The surface this binder covers is largely acidic: a loop rich in glutamate and aspartate, and a nearby helix whose negative charges sit among a few hydrophobic side chains. It belongs to the mitochondrial complement component 1 Q subcomponent-binding protein from Myida.

The target sequence: MSSSMLMTLRRNDQMCRVHRIEHTAKVHTELDAKLSEFIKDELSKEKESGGELKANGVEGWKVETDGTGVILTKSFKDESIKVEFDVNDTVDQYPEGLYDDPQQAEAESPALVSKPPFEVEIKKKSGRTLTFMCEFREQEMEGQPEEEEGVEDQFDIVEMRVDQPSDGVTKENFYSHSTSFMEGELYDMLMDMLDERGIDNKFINNLVNFASAHQHQLYITFLNKVHSFVKEK

The starting binder: MSQEEREELLDRLEEIIREMLEAMKMSPEDEEREIERLLKEYEEIEELLEENFPYRPVKQSKIRRAFRRLLKKIEEKREQ

Co-folded model of the target and the binder:
Amino acid sequence: MSSSMLMTLRRNDQMCRVHRIEHTAKVHTELDAKLSEFIKDELSKEKESGGELKANGVEGWKVETDGTGVILTKSFKDESIKVEFDVNDTVDQYPEGLYDDPQQAEAESPALVSKPPFEVEIKKKSGRTLTFMCEFREQEMEGQPEEEEGVEDQFDIVEMRVDQPSDGVTKENFYSHSTSFMEGELYDMLMDMLDERGIDNKFINNLVNFASAHQHQLYITFLNKVHSFVKEK
Amino acid sequence: MSQEEREELLDRLEEIIREMLEAMKMSPEDEEREIERLLKEYEEIEELLEENFPYRPVKQSKIRRAFRRLLKKIEEKREQ
């Protein structure tokens, strides 16, 4: 056992004794007050970072939100195009090297980038619907050309399905086809189909910006609720 | 040709794309030489894949899409 470990145990024992006798209720109240103050400071930092400025919309699309759920719609000729996602499905992404400088980590909150999986639905006038399940390309490869605009697609089609008005609500009508073994020329044409309908690089960048801003707003709302809870006696 | 050998060739195509992007940061003379060398290798590998495999996997489609964007990026740079 190292000397460092023994010193830690001694310190904790002394603190427990003091708080148990005279300050137990005050320490409990003081911890609530510290938490309340910490949340207020966190809220101030998040507002200064301008989180509310980015939730205004996605150019060329009608945006509807319901809590964590987001639906974007537009028309393309006689088709209705819908993009749908939930920010709760996002995997948090912190910039590489955020913790390389402890002073910088202390001064700034990490920026969250929201890249949720999303569905694209193309609906014809007949009610026939083609749906693509899409995921952002997130690789563990350390990005050597980090700031340059990449040449790779920003998302993959991972599954697709077709729905028709004549189909019943049965399990066989829920077939989704994986693209894992799809013929590559077909995959290329499906990607081009999405691009033509507005699912292009500009849209993807705007989608990420909107999703990130929306998630940030939900976080601010969450912090306000926790703050209210802690302040309640 | 085995499926493992196909995968190795596809990996090399991806590496060539990354090397071409890096070459665009070189001096104009070095860039032109390196891009020409890499393009030749890329075309040779694509031809080999086409001769040995009648079906293209989705991974190859993704590589071809990236390559098309890269060529467009190179052409736009040359017009500046």

Every structure and every effect on binding here is a model's prediction, presumably reasonable but never measured.

The binder is a helical miniprotein of 80 residues that meets the target mainly through its third helix and the loop before it. All mutations are in the binder, and all residues numbered above 100 are the target's. Each variant is made from the running best and compared with it.

We begin with valine 58 to tryptophan. This third-helix valine rests against the target's Met182 and Tyr187. The variant is predicted to bind far more weakly, and the model cannot place it with confidence. The large indole ring probably does not fit where the valine sits.

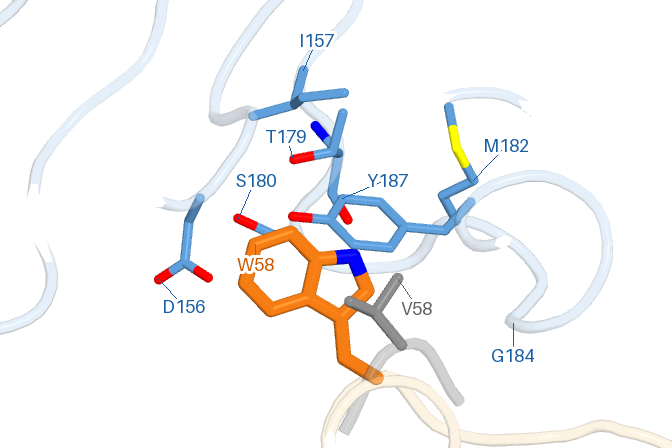
Valine 58 to tryptophan near the target's Met182 and Tyr187, with the old side chain gray, the new one orange and target residues blue. Dashes in these pictures mark polar contacts in a single prediction; a bond that most other predictions lack is treated as absent in the text.

Next door, in the loop, we change proline 57 to arginine. The proline only grazes Met182 and Gly184. The calculation disfavors the mutation. Arginine brushes Phe181 and Gly184 without finding an acidic partner, and the loop may miss proline's rigidity.

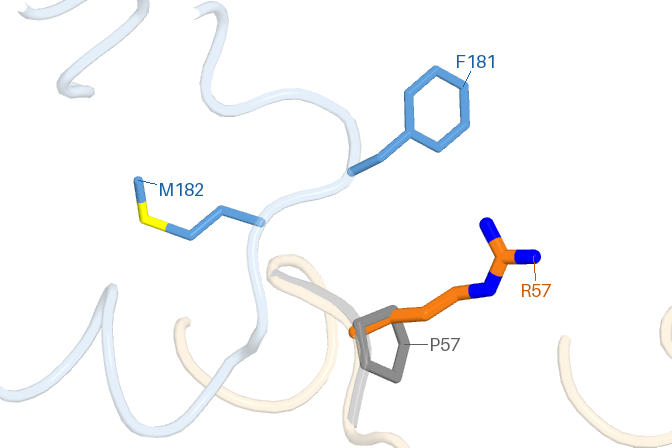
Proline 57 to arginine, with the target's Phe181 and Met182.

Now we combine leucine 21 to tryptophan, glutamate 22 to methionine, lysine 62 to tryptophan and arginine 69 to glutamine. Leu21 touches Val151, and Glu22 has no steady partner. Lys62 lies against Tyr187 and forms a salt bridge with Asp156, close to the like-charged Arg137. Arg69 pairs with Asp153 and hydrogen-bonds to the backbone of Val151. The result is far inferior by the score, with no reliable placement. Lost charge pairs and added bulk could both contribute.

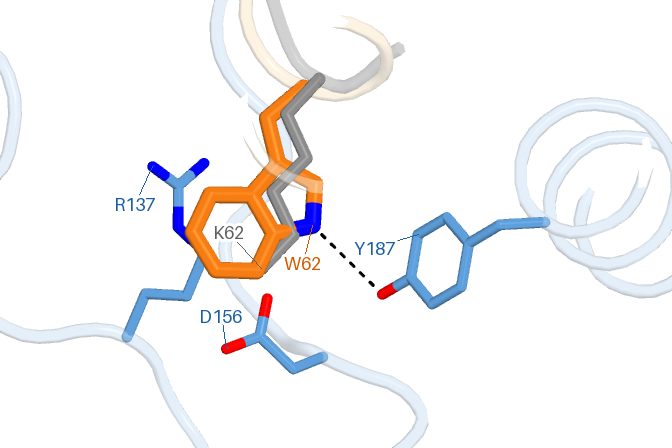
Lysine 62 to tryptophan, with the target's Arg137, Asp156 and Tyr187.

Consider arginine 68 to glutamine, at a third-helix position that forms a salt bridge with Asp188. This is predicted to weaken binding. Glutamine makes no steady contact, and the binder's Arg56 also loses its bridge to Glu185. The positive charge seems useful here.

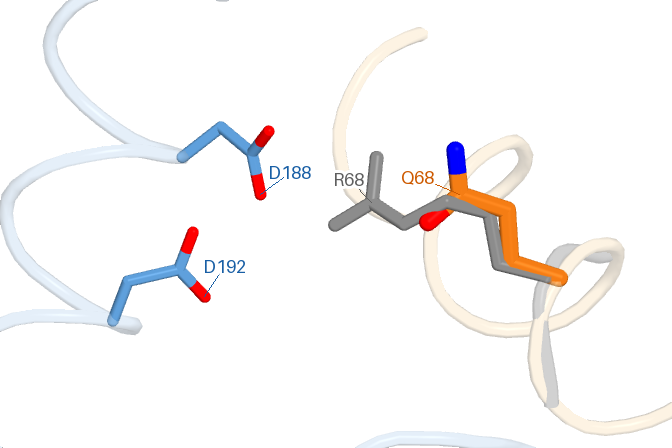
Arginine 68 to glutamine, with the target's Asp188 and Asp192.

The next variant joins lysine 25 to arginine, alanine 66 to valine, arginine 69 to glutamine and lysine 73 to aspartate. Lys25 has no regular contact, Ala66 sits against Val151 and Glu152, Arg69 holds Val151 and Asp153, and Lys73 hydrogen-bonds to the backbone of Glu149. The calculation strongly disfavors it and settles on no trustworthy complex. Removing positive charge and adding negative charge beside an acidic loop is a plausible cause.

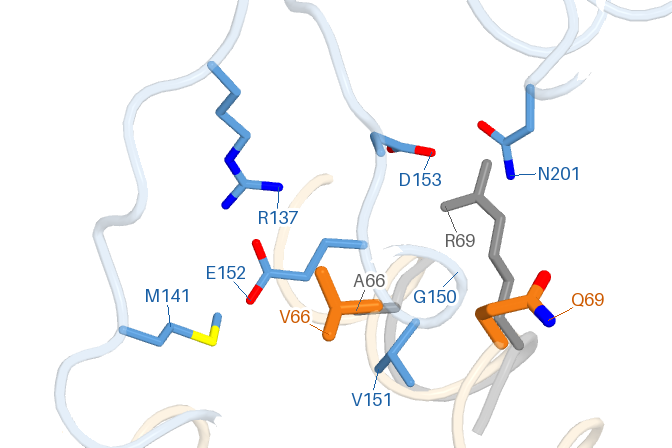
Arginine 69 to glutamine and alanine 66 to valine, with the target's Val151, Glu152 and Asp153.

Take arginine 65 to asparagine. From the middle of the third helix, this arginine forms salt bridges with Asp153, Asp188 and Asp192, hydrogen-bonds to the Asp188 backbone and lies against Met191. Predicted binding is far weaker, and the binder's position becomes uncertain. Short, neutral asparagine presumably cannot span the target's loop and helix as arginine does.

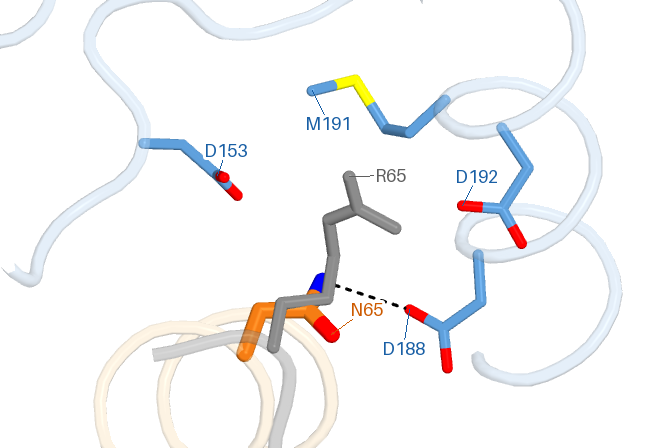
Arginine 65 to asparagine, with the target's Asp153, Asp188, Met191 and Asp192.

One helical turn earlier comes serine 61 to alanine. The serine touches Gly184 and hydrogen-bonds to its backbone. This variant is predicted to bind more tightly and becomes the running best. Alanine keeps the contact without the hydrogen bond. Its preference for helices, and the ease of burying a methyl group, may outweigh that loss.

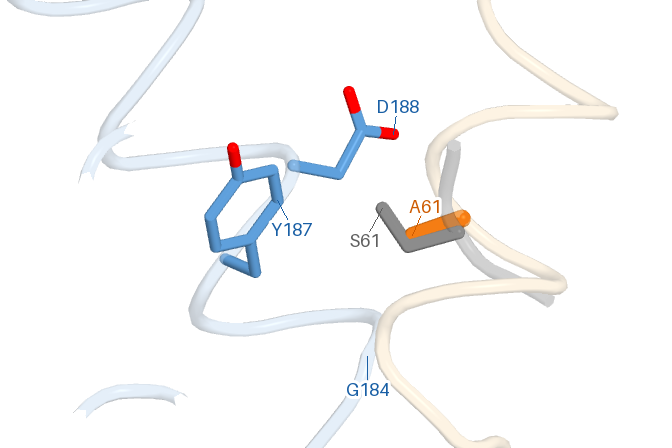
Serine 61 to alanine, with the target's Gly184, Tyr187 and Asp188.

With Ala61 in place, we make glutamate 31 to serine, tyrosine 55 to arginine, arginine 56 to methionine and lysine 73 to arginine. Glu31, in the second helix, has no steady contact. In the loop, Tyr55 leans on Glu183, while Arg56 pairs with Glu185 and hydrogen-bonds to Glu183 and Gly184 through backbone atoms. Lys73 reaches the Glu149 backbone. The combination is superior by the score, and the whole set is carried forward.

Arg55 adds a salt bridge to Glu183. Met56 gives up the Glu185 bridge but packs against Gly184 and Glu185, keeping the backbone bond to Gly184. Arg73 bonds to the backbones of both Glu149 and Gly150, and Ser31 stays clear. These new contacts may explain the gain, though we cannot credit any one mutation.

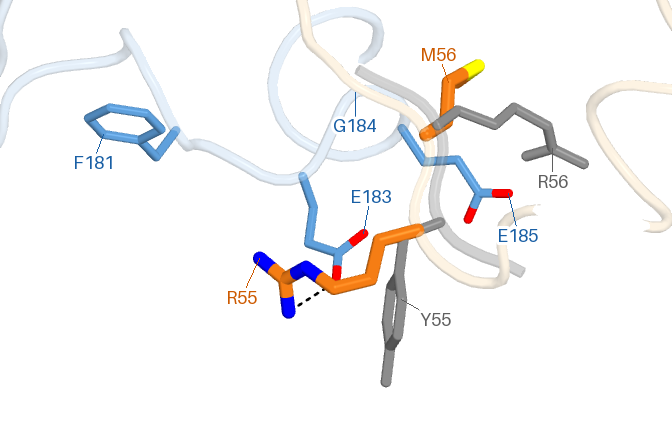
Arginine 56 to methionine and tyrosine 55 to arginine, with the target's Glu183, Gly184 and Glu185.

On this new running best we try leucine 21 to glutamine, alanine 66 to leucine, arginine 69 to isoleucine and arginine 73 to alanine. The first three original residues all touch Val151, and Arg73 holds the backbone just before it. The set is predicted to weaken binding greatly. Gln21 now touches Met141, Leu66 meets Glu152, Ile69 meets Gly150 and Val151, and Ala73 meets Glu149. Packing remains, but the arginines' hydrogen bonds and the Asp153 bridge are gone, a likely cost, and the binder's Glu76 comes near the like-charged Glu149.

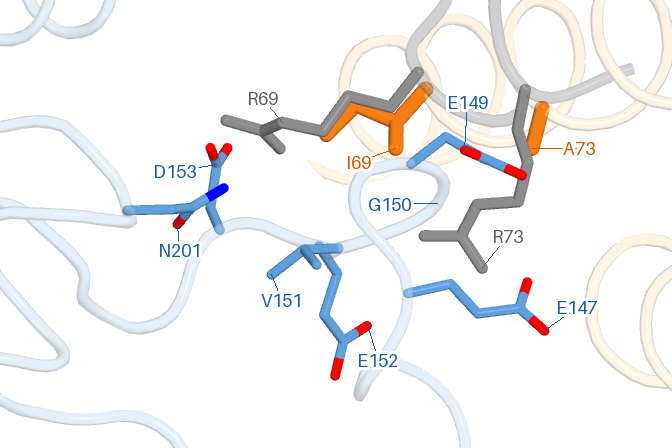
Arginine 69 to isoleucine and arginine 73 to alanine, with the target's Glu149, Gly150, Val151 and Asp153.

Staying on the third helix, we combine alanine 61 to glutamate, arginine 68 to lysine, leucine 70 to threonine and arginine 73 to tyrosine. Ala61 rests on Gly184, Arg68 pairs with Asp188, Leu70 skims Val151, and Arg73 bonds to Glu149 and Gly150. The calculation heavily disfavors this variant and cannot dock it convincingly. One suspect is glutamate, which brings bulk and negative charge toward an acidic helix.

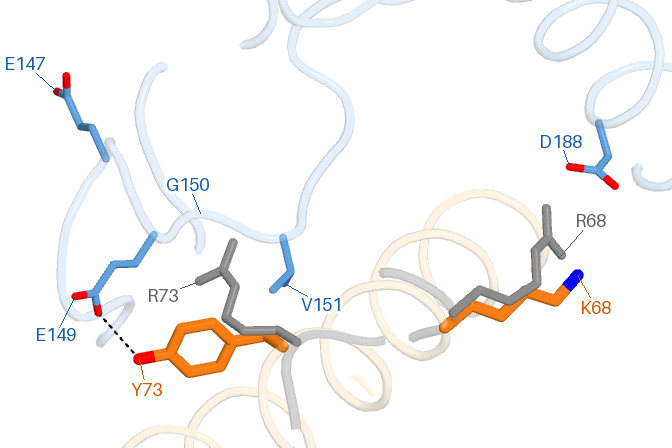
Arginine 73 to tyrosine and arginine 68 to lysine, with the target's Glu149, Gly150 and Asp188.

Then come lysine 25 to arginine, arginine 55 to lysine, alanine 66 to isoleucine and leucine 70 to methionine. Lys25 is free, Arg55 bridges to Glu183, Ala66 meets Val151 and Glu152, and Leu70 lightly touches Val151. The variant is far inferior by the score. Arg25 reaches Pro145 and Ile66 keeps alanine's partners, but Lys55 loses the salt bridge and Met70 has no steady contact. The binder's Leu21 also leaves Val151, and Arg73 releases Gly150, so perhaps the bulkier isoleucine displaces the target's loop.

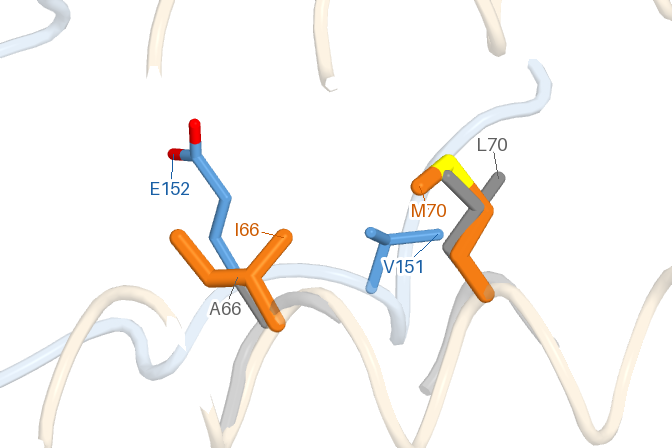
Alanine 66 to isoleucine and leucine 70 to methionine, with the target's Val151 and Glu152.

What about alanine 66 to serine, alone, at that same contact with Val151 and Glu152? Predicted binding is essentially unchanged, so we keep alanine. Serine touches only Val151, and is apparently small enough to be tolerated.

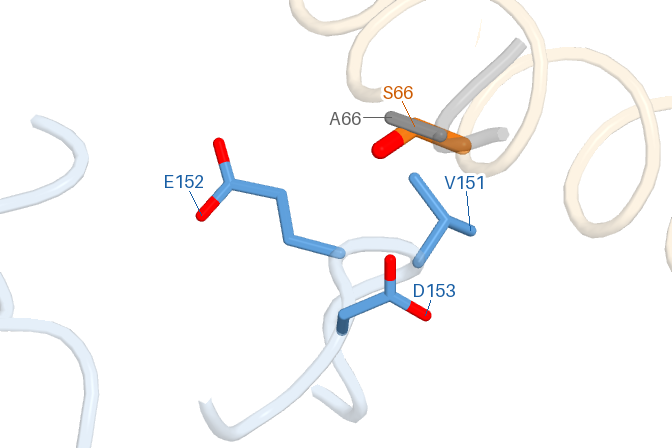
Alanine 66 to serine, with the target's Val151, Glu152 and Asp153.

In the first helix we try glutamate 14 to leucine, where the glutamate sits near the like-charged Glu152. The score hardly moves, and the running best stands. Leucine just brushes Glu140, Met141 and Glu152, which suggests the repulsion at this edge costs little.

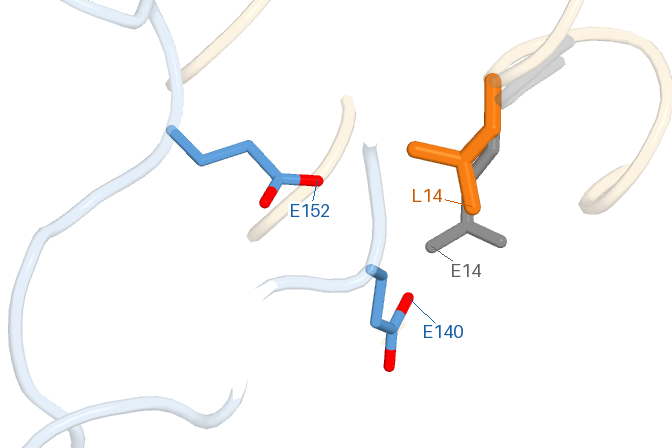
Glutamate 14 to leucine, with the target's Glu140 and Glu152.

Now take glutamate 22 to tyrosine, alanine 61 to threonine, lysine 62 to tyrosine and arginine 69 to methionine. Glu22 has no steady partner, Ala61 touches Gly184, and Lys62 and Arg69 pair with Asp156 and Asp153 respectively. This variant is predicted to bind much more weakly, with no dependable arrangement on the target. Neither charge pair can survive, and branched threonine may crowd Gly184.

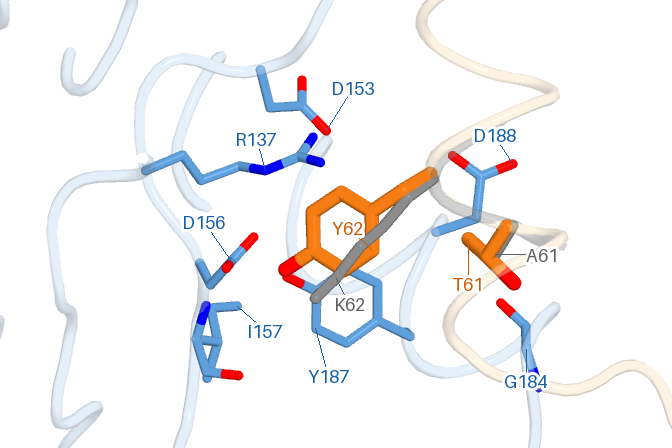
Lysine 62 to tyrosine and alanine 61 to threonine, laid onto the earlier design's pose, with the target's Asp156, Gly184 and Tyr187.

We turn to methionine 26 to leucine, at a loop position with no lasting target contact. The calculation is about indifferent, and methionine stays. Leucine makes no contact either, which probably explains the result.

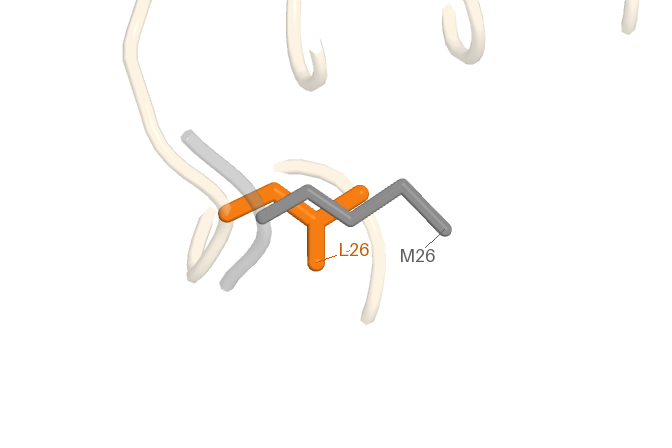
Methionine 26 to leucine, with no target residue near enough to draw.

In the second helix, glutamate 32 to arginine changes another residue without a steady partner. The two designs are about level by the score, so we retain glutamate. Arginine finds no partner, suggesting that positive charge does little unless it reaches the target.

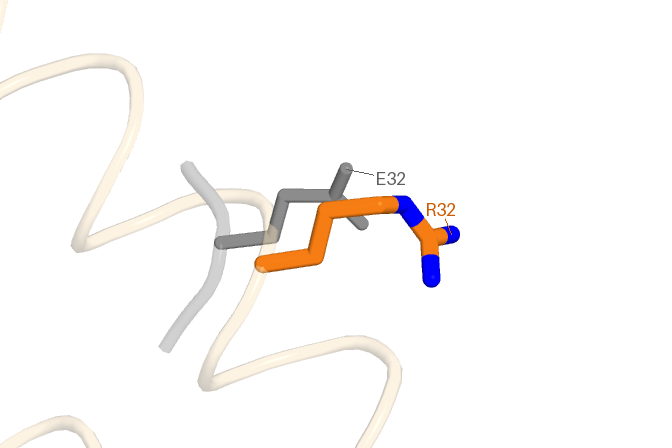
Glutamate 32 to arginine, with no target residue within drawing range.

Next we combine glutamate 22 to glutamine, valine 58 to tryptophan, arginine 69 to serine and arginine 73 to lysine. Glu22 is free, Val58 sits on Met182 and Tyr187, and the arginines hold the acidic loop. The calculation disfavors this by a wide margin. Gln22 grazes Pro145, while Trp58 meets Asp156, Ser180 and Tyr187, and the binder's Lys62 loses its packing on Tyr187. Ser69 and Lys73 touch the loop without the arginines' bonds. Crowding and lost polar contacts probably both matter.

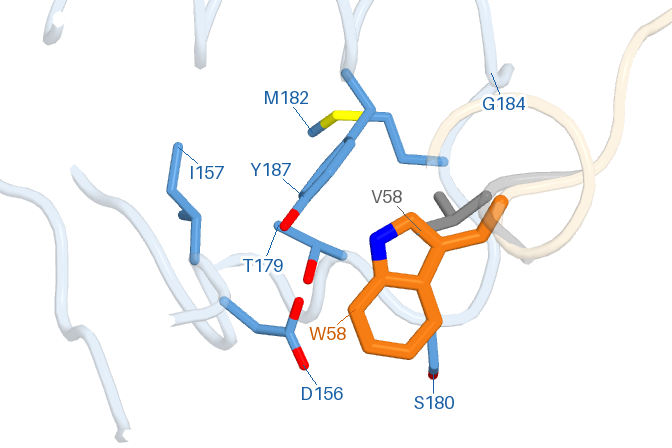
Valine 58 to tryptophan, with the target's Asp156, Ser180, Met182 and Tyr187.

We also try arginine 69 to isoleucine by itself, where arginine engages Val151 and Asp153. It is predicted to weaken binding. Isoleucine still packs against Val151 but supplies neither the backbone hydrogen bond nor the salt bridge, so hydrophobic contact alone appears insufficient.

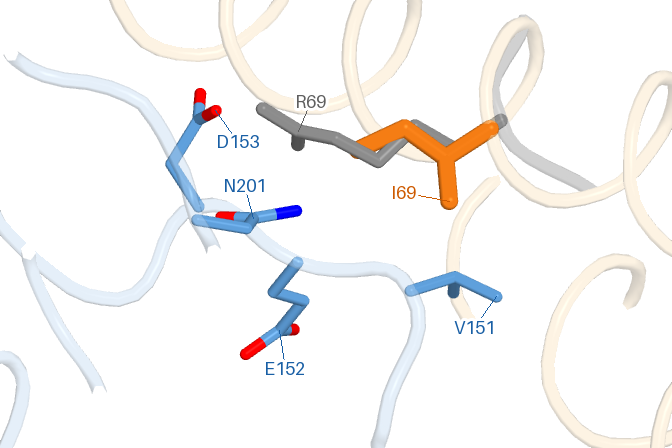
Arginine 69 to isoleucine, with the target's Val151, Glu152 and Asp153.

The overall best therefore carries serine 61 to alanine, together with glutamate 31 to serine, tyrosine 55 to arginine, arginine 56 to methionine and lysine 73 to arginine. It is predicted to bind far more tightly than the start, with a confidently modelled interface.

Its sequence: MSQEEREELLDRLEEIIREMLEAMKMSPEDSEREIERLLKEYEEIEELLEENFPRMPVKQAKIRRAFRRLLKRIEEKREQ

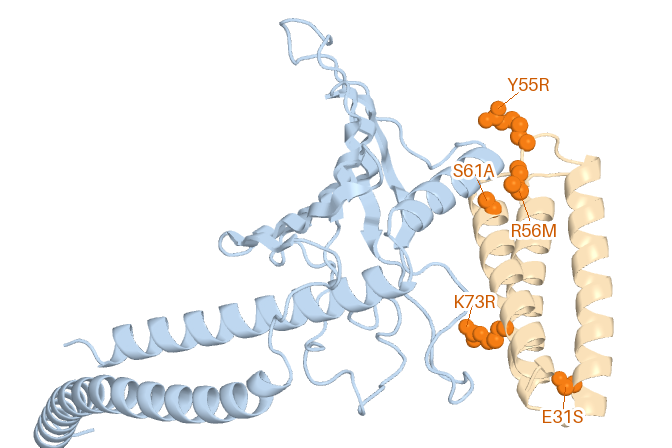
The final complex, with the target pale blue, the binder pale orange and side chains that differ from the start as orange spheres.

So what does this target want? The predictions favor a helix that delivers long, positive side chains to specific acids. The clearest cases are the binder's Arg65, spanning Asp153, Asp188 and Asp192; Arg68, facing Asp188; and Arg69, holding Asp153 and the Val151 backbone. Lys62 at Asp156, Arg55 at Glu183 and Arg73 along the Glu149 and Gly150 backbone fit this picture, as does Met56 packing beside Gly184, although none is tested alone.

Between those charges, the predictions favor compact residues: valine at binder position 58, alanine at 61, and alanine or serine at 66, with proline at 57 just before the helix. They disfavor tryptophan at 58 and neutral replacements for the central arginines. Larger side chains at 61 and 66 also look risky, though that evidence comes only from combined mutations. The peripheral changes at 14, 26 and 32 make little predicted difference.